The target is an ArnR1-like winged helix-turn-helix domain-containing protein from a Nitrososphaerota archaeon.

Target sequence: MTAVVVAKNLVGRGNRGYLEIIQTILSVCTEGVLKTHVMFKCNLNSSQVQQYLEYLVDRGLLEKERKAYSSKTSYLTSERGRRYMRAYKEVVEMLRDRKDVSFASPVL

Starting binder: SSEREAIQFRMALARLMQKEDDLLDSILRELARIRKGPGLSEEERRRRRRRLEKLMREADRILARQFRAYLRLKRRAS

Predicted structure:
């Protein structure tokens, strides 16, 4: 049970929300990856991935890189993108741990 | 001109990005309120959790609209 389950509850049934899709892309790109890796990891087709990657680069959440020894572009999550990821993860953790906090945490 | 269109695209993109940043800031402020609240009762904790859930749903709706607006702006610029 993961961030995916919380996002479904937040945005409705069956489909990933835009926040979850963007968070997943940013998470996959933390070490610089090719578009095809994003497609596989995020379960998105080539057209969808291209649109999201261009959007995230234009927003400054991803950066394009040219790796040595490769003509292909890789995508690396920027510092703004990492801030976005951390914020999303903190919210999801807060919402997921509700039950444990109720039973285990002392009132402070 | 083409130069004016490029400037208009960049201005529209900047406004879009500002709206998204403002939304993130609102979510972070609500999260901070939950963390800093003096020993919360169960009822108050449930209320604040519901508020955070509502903010996240609104954030997703706003992001969906902004992504579609971005795609329209991108088409106009190309």

Every structure and binding outcome below is a computed prediction, with nothing measured in an assay.

Trial 1 changes the binder's glutamate 20 to leucine, proline 38 to glycine and glutamate 53 to arginine. Glu20 forms a salt bridge with target Arg59, Glu53 rests against target Leu95, and Pro38 has no lasting contact. This form is predicted to grip the target about as tightly as the starting design, which remains the parent, the best design so far. Arg53 adds a hydrogen bond to the target's Leu95 backbone, perhaps offsetting lost salt bridges to target Arg59 and Arg80.

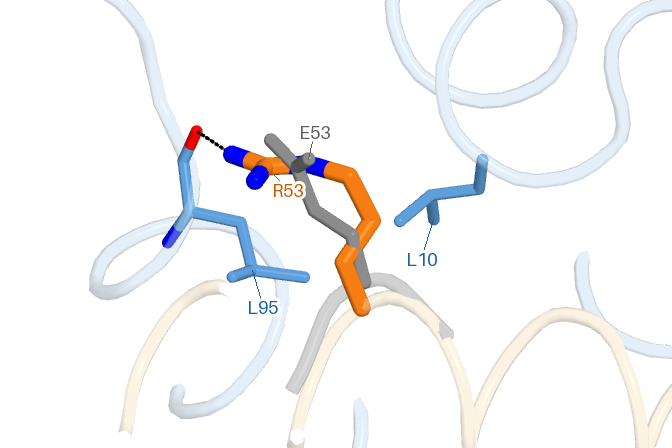
Glutamate 53 to arginine, with the old side chain gray, the new one orange, and target Leu10 and Leu95 blue. Dashes in these pictures mark polar contacts in a single prediction; the text follows the consensus of the predictions, so the two can differ.

Trial 2 changes arginine 49 to lysine and aspartate 60 to glutamate. Arg49 touches target Leu95 and the like-charged Arg98, while Asp60 hydrogen-bonds to the backbone of target Tyr18 and Leu19. The variant is a keeper, predicted to bind better, and becomes the parent. Glu60 keeps those backbone bonds, and Lys49 stays on Leu95 but clear of Arg98. Less repulsion or a more comfortable reach could explain the gain.

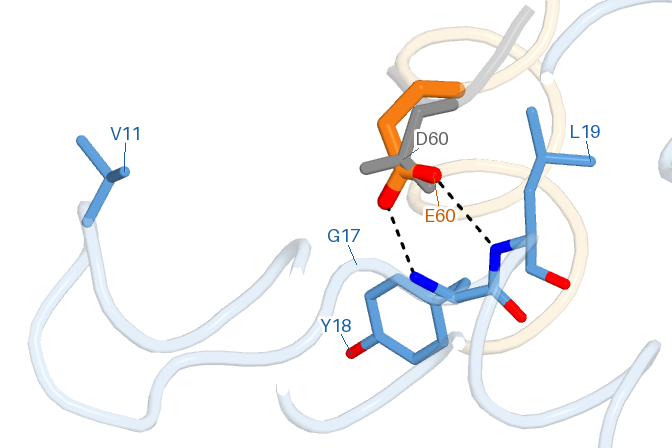
Aspartate 60 to glutamate, beside target Val11, Gly17, Tyr18 and Leu19.

Trial 3 changes glutamate 20 to serine, leucine 52 to aspartate and glutamate 53 to lysine. Glu20 engages target Tyr55 and Arg59, Leu52 lies against target Val91, Met94 and Leu95, and Glu53 shares Leu95. Note on these edits: they weaken predicted affinity. The binder shifts, Ser20 loses contact and Asp52 keeps only Leu95. Putting a charge against a greasy patch is a likely cost.

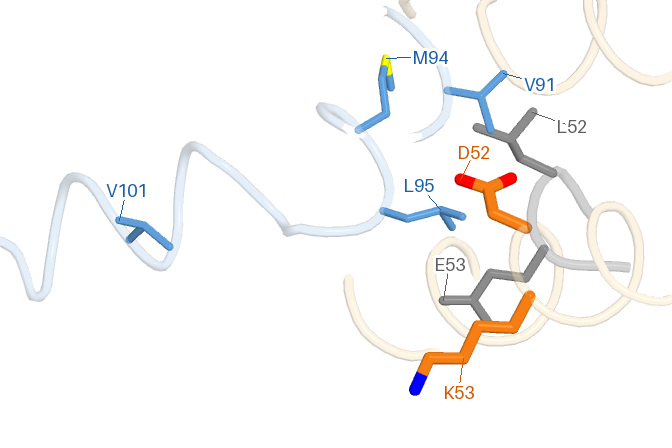
Leucine 52 to aspartate and glutamate 53 to lysine, near target Val91, Met94 and Leu95.

Trial 4 changes aspartate 21 to proline, aspartate 25 to alanine, isoleucine 34 to phenylalanine and phenylalanine 67 to leucine. The aspartates pair with target Arg80 and Arg83, Ile34 touches target Met94, and Phe67 sits among target Tyr18, Gln51, Tyr52 and Tyr55. This form is predicted to grip far less tightly. No reliable placement emerges, so contacts cannot explain the loss, though proline inside the first helix is a reasonable suspect.

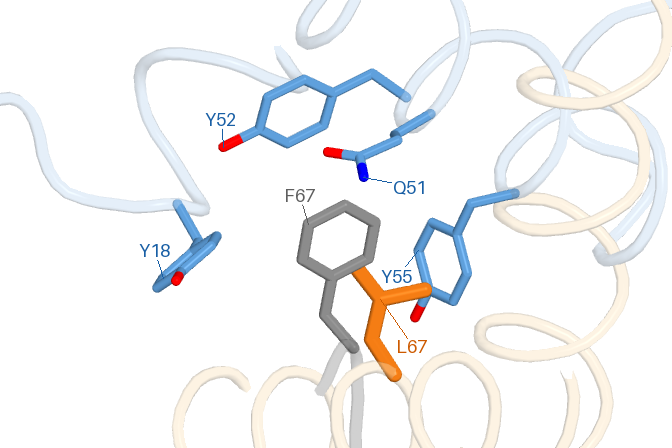
Phenylalanine 67 to leucine, overlaid on the parent's pose, with target Tyr18, Gln51, Tyr52 and Tyr55.

Trial 5 changes alanine 64 to valine, phenylalanine 67 to tyrosine and tyrosine 70 to leucine, all on the second helix. Ala64 touches target Tyr18, Phe67 occupies the target's tyrosine cluster, and Tyr70 hydrogen-bonds to target Glu54 and Asp58. The variant is one to drop, predicted to bind far worse. Its position on the target is uncertain, so disrupted packing around the cluster is only a guess.

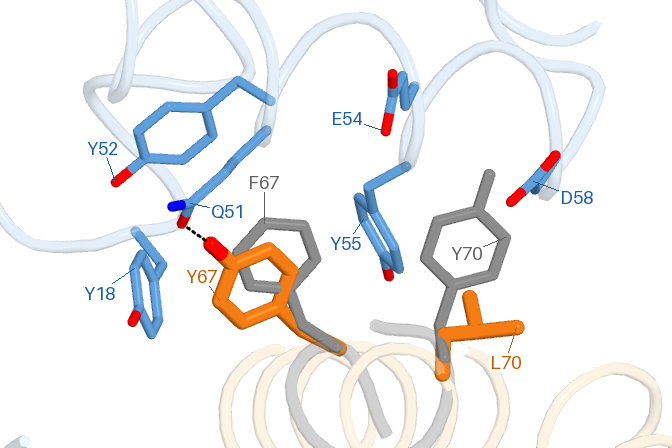
Phenylalanine 67 to tyrosine and tyrosine 70 to leucine, near target Tyr18, Tyr55 and Asp58.

Trial 6 changes leucine 13 to phenylalanine, leucine 31 to alanine, arginine 35 to tyrosine and phenylalanine 67 to leucine. Leu13 touches target Asp58, Leu31 covers target Glu90, Val91 and Met94, Arg35 pairs with Glu90, and Phe67 fills the cluster. Note on this set: it weakens computed affinity. Ala31 only grazes Val91, Tyr35 loses the salt bridge, and Leu67 reaches target Leu10 but leaves Gln51 and Tyr52. Thinner packing at both ends probably contributes.

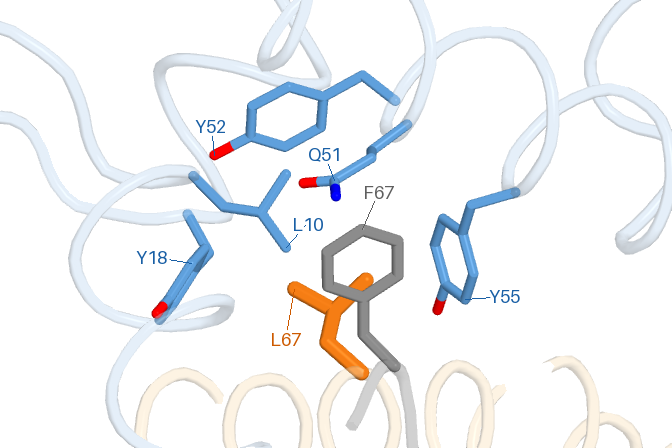
Phenylalanine 67 to leucine, among target Leu10, Tyr18, Gln51, Tyr52 and Tyr55.

Trial 7 changes leucine 52 to valine, glutamate 53 to isoleucine and glutamate 60 to leucine. The first two touch the patch around target Leu95, and Glu60 holds the target backbone at Tyr18 and Leu19. This form is expected to grip about as tightly, so the parent stays. Leu60 gives up the hydrogen bonds and nestles against target Leu10, Val11, Leu19, Tyr84 and Tyr88, suggesting that hydrophobic contact can compensate.

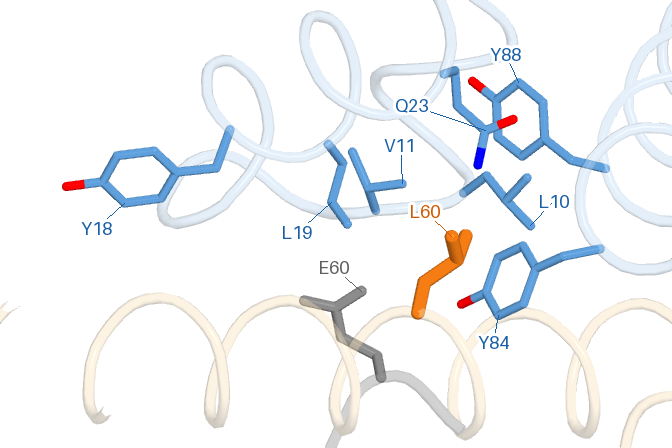
Glutamate 60 to leucine, among target Leu10, Val11, Leu19, Tyr84 and Tyr88.

Trial 8 changes glutamate 20 to arginine, alanine 64 to valine and phenylalanine 67 to tyrosine. Glu20 pairs with target Arg59, while Ala64 and Phe67 both meet target Tyr18. The variant is a drop, with far worse predicted binding. There is no dependable pose to inspect. It shares Val64 and Tyr67 with trial 5, so the cluster may dislike the added branching, the hydroxyl or both, and Arg20 could also repel Arg59.

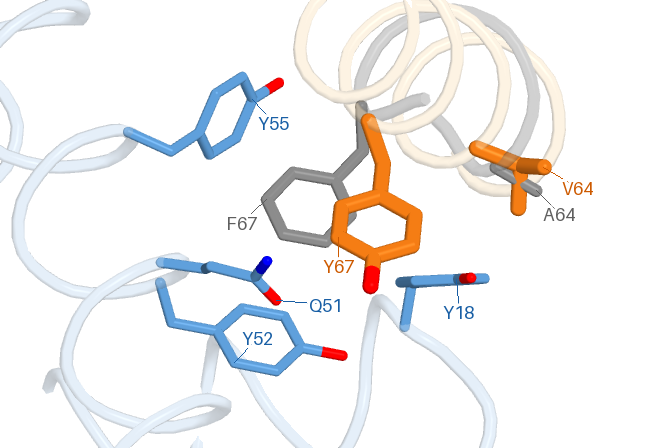
Phenylalanine 67 to tyrosine and alanine 64 to valine, overlaid on the parent's pose, with target Tyr18, Gln51, Tyr52 and Tyr55.

Trial 9 changes arginine 35 to lysine, leucine 63 to threonine and tyrosine 70 to phenylalanine. Arg35 pairs with target Glu90, Leu63 contacts target Tyr18, Leu19, Ile22 and Tyr55, and Tyr70 bonds to target Glu54 and Asp58. Note on this trio: it improves predicted affinity and is carried forward. Lys35 keeps the salt bridge, Thr63 touches only Leu19, and Phe70 lies along Glu54, Tyr55 and Asp58 without hydrogen bonds. Binder Gln66 gains a hydrogen bond to Tyr55, possibly because the smaller threonine lets the helix settle, but the contacts do not clearly explain the gain.

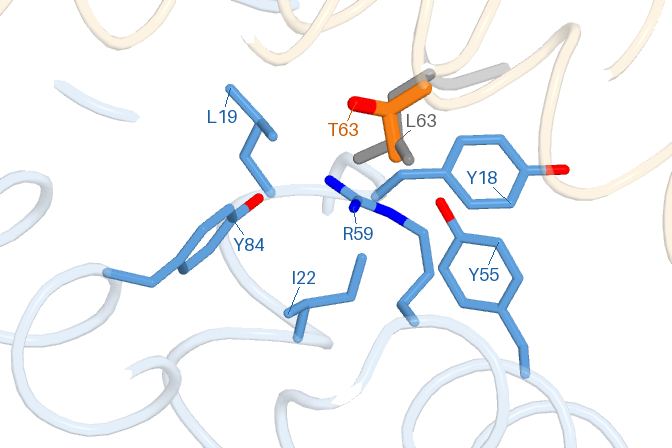
Leucine 63 to threonine, near target Tyr18, Leu19, Ile22 and Tyr55.

Trial 10 changes lysine 49 to tryptophan, alanine 64 to tyrosine, glutamine 66 to tyrosine and phenylalanine 67 to leucine. Lys49 touches target Met94, Gln66 bonds to target Tyr55 and Arg59, and Ala64 and Phe67 face the cluster. This form is predicted to grip far less tightly. The new aromatics all find contacts, but Leu67 again misses target Gln51 and Tyr52, and binder Leu52 leaves target Met94 and Leu95. The added bulk may disturb existing packing.

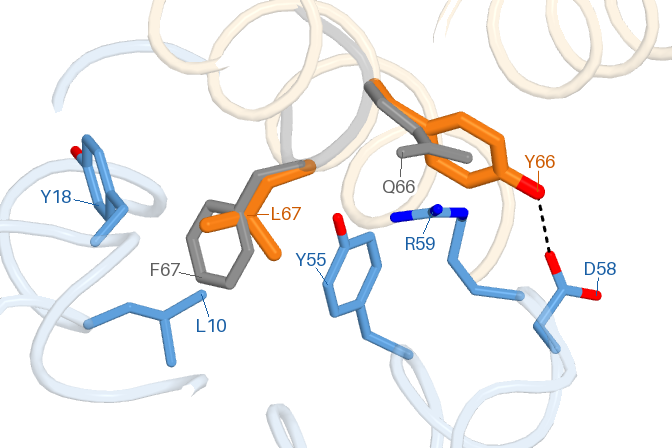
Phenylalanine 67 to leucine and glutamine 66 to tyrosine, with the parent overlaid on the new pose, near target Tyr18, Tyr55, Asp58 and Arg59.

Trial 11 changes methionine 17 to threonine, glutamate 20 to alanine, leucine 24 to phenylalanine and alanine 59 to phenylalanine. Glu20 pairs with target Arg59, while Met17, Leu24 and Ala59 merely brush target Arg59, Ala87 and Leu19, respectively. The variant is a keeper, computed to bind better, and is the new parent. Phe24 lies against target Tyr84 and Ala87, and Phe59 against target Leu19 and Tyr84. The rings plausibly fill underused hydrophobic space, outweighing the salt bridge that Ala20 gives up.

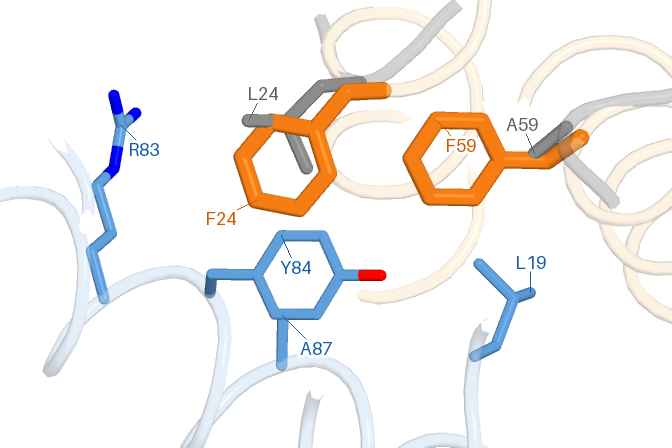
Leucine 24 and alanine 59 to phenylalanine, beside target Leu19, Tyr84 and Ala87.

Trial 12 changes glutamate 60 to isoleucine and leucine 71 to tyrosine. Glu60 bonds to the backbone of target Tyr18 and Leu19, and Leu71 touches target Gln51. Note on this pair: it greatly weakens predicted affinity. The binder shifts, Ile60 meets target Leu19, Phe103 and Ser105, Tyr71 bonds to Gln51, and binder Phe67 loses Tyr18. Since leucine at 60 is tolerated in trial 7, lost hydrogen bonds seem an incomplete explanation. Isoleucine's branching near the backbone, or the larger Tyr71, may fit this parent poorly.

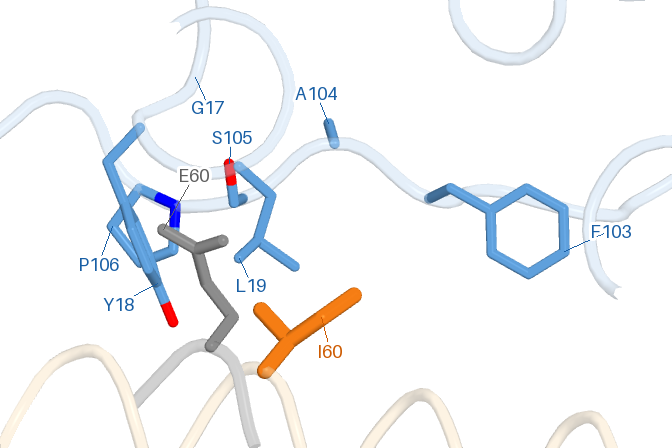
Glutamate 60 to isoleucine, near target Tyr18, Leu19, Phe103 and Ser105.

Trial 13 changes isoleucine 62 to valine and leucine 71 to valine. Ile62 has no regular partner, and Leu71 touches target Gln51. This form is predicted to grip about as tightly, and the parent stays. Val71 still reaches Gln51, so a smaller side chain seems adequate, even though binder Lys74 loses its salt bridge to target Glu54.

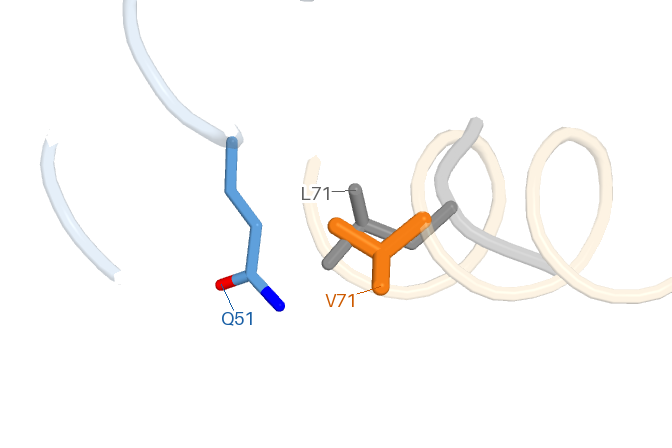
Leucine 71 to valine, beside target Gln51.

Trial 14 changes arginine 45 to tyrosine, arginine 47 to valine and phenylalanine 67 to leucine. Neither arginine consistently contacts the target, while Phe67 fills the cluster. The variant is a drop, expected to bind worse. Leu67 keeps the target tyrosines but loses Gln51, and binder Glu60 loses its bond to target Leu19. Tyr45 only skims the target and Val47 stays clear, making the missing ring the likeliest cause.

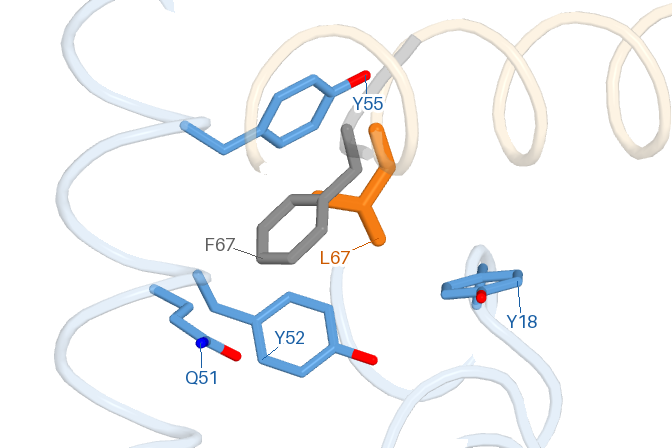
Phenylalanine 67 to leucine, among target Tyr18, Gln51, Tyr52 and Tyr55.

Trial 15 changes glutamate 43 to alanine and arginine 68 to asparagine. Glu43 makes no lasting contact, and Arg68 grazes target Tyr18. Note on these edits: they leave predicted affinity about as is and are not kept. Asn68 also just grazes Tyr18, suggesting that both positions are peripheral.

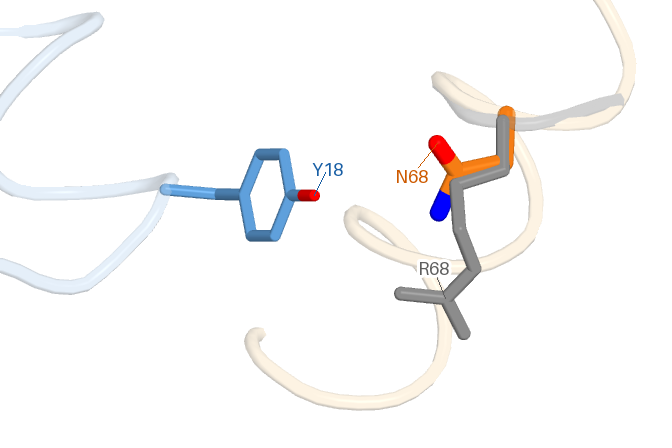
Arginine 68 to asparagine, beside target Tyr18.

Trial 16 changes phenylalanine 9 to leucine and glutamine 66 to serine. Phe9 has no stable target contact, while Gln66 leans on target Tyr55 and hydrogen-bonds to it. The variant brings no real predicted gain or loss, so the parent stays. Ser66 keeps the hydrogen bond, which may be enough here.

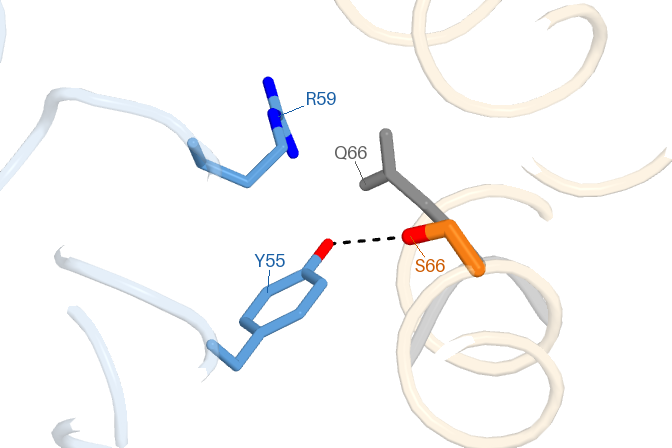
Glutamine 66 to serine, near target Tyr55 and Arg59.

The best design is the one from trial 11. It carries the edits of trials 2, 9 and 11 and is predicted to bind far better than the start.

Final binder: SSEREAIQFRMALARLTQKADDLFDSILRELARIKKGPGLSEEERRRRKRRLEKLMREFERITARQFRAFLRLKRRAS

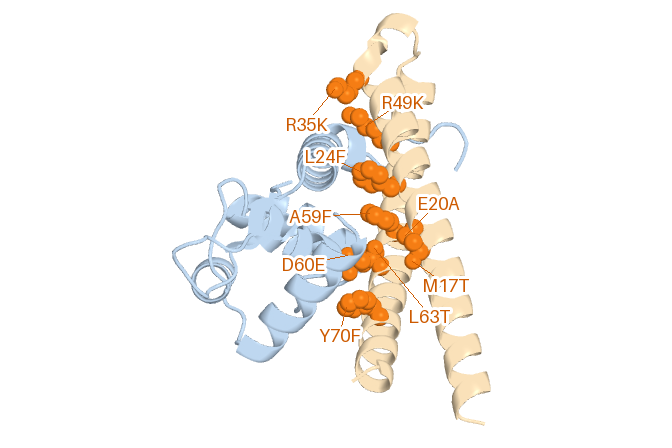
The final complex, with the target pale blue, the binder pale orange and side chains that differ from the start as orange spheres.

The predictions favor a well-fitted hydrophobic face across both binder helices. That means phenylalanine at binder position 67 among target Tyr18, Tyr52 and Tyr55, with a small Ala64, Thr63 and Phe70 nearby. Rings at 24 and 59 suit the surface around target Tyr84, and nonpolar side chains at 31, 34, 52 and 56 cover target Val91, Met94 and Leu95. Among polar contacts, the favored design has Glu60 on the backbone of target Tyr18 and Leu19, a hydrogen bond from position 66 to target Tyr55, and Lys35 and Lys49 paired with target Glu90 and Asp100.

The predictions disfavor designs that replace binder Phe67 with leucine or tyrosine, enlarge Ala64, shrink Leu31, put aspartate at 52 or proline at 21, or combine Ile60 with Tyr71. The salt bridge from position 20 appears dispensable. Every edit is tested alongside others, so each of these preferences remains an inference.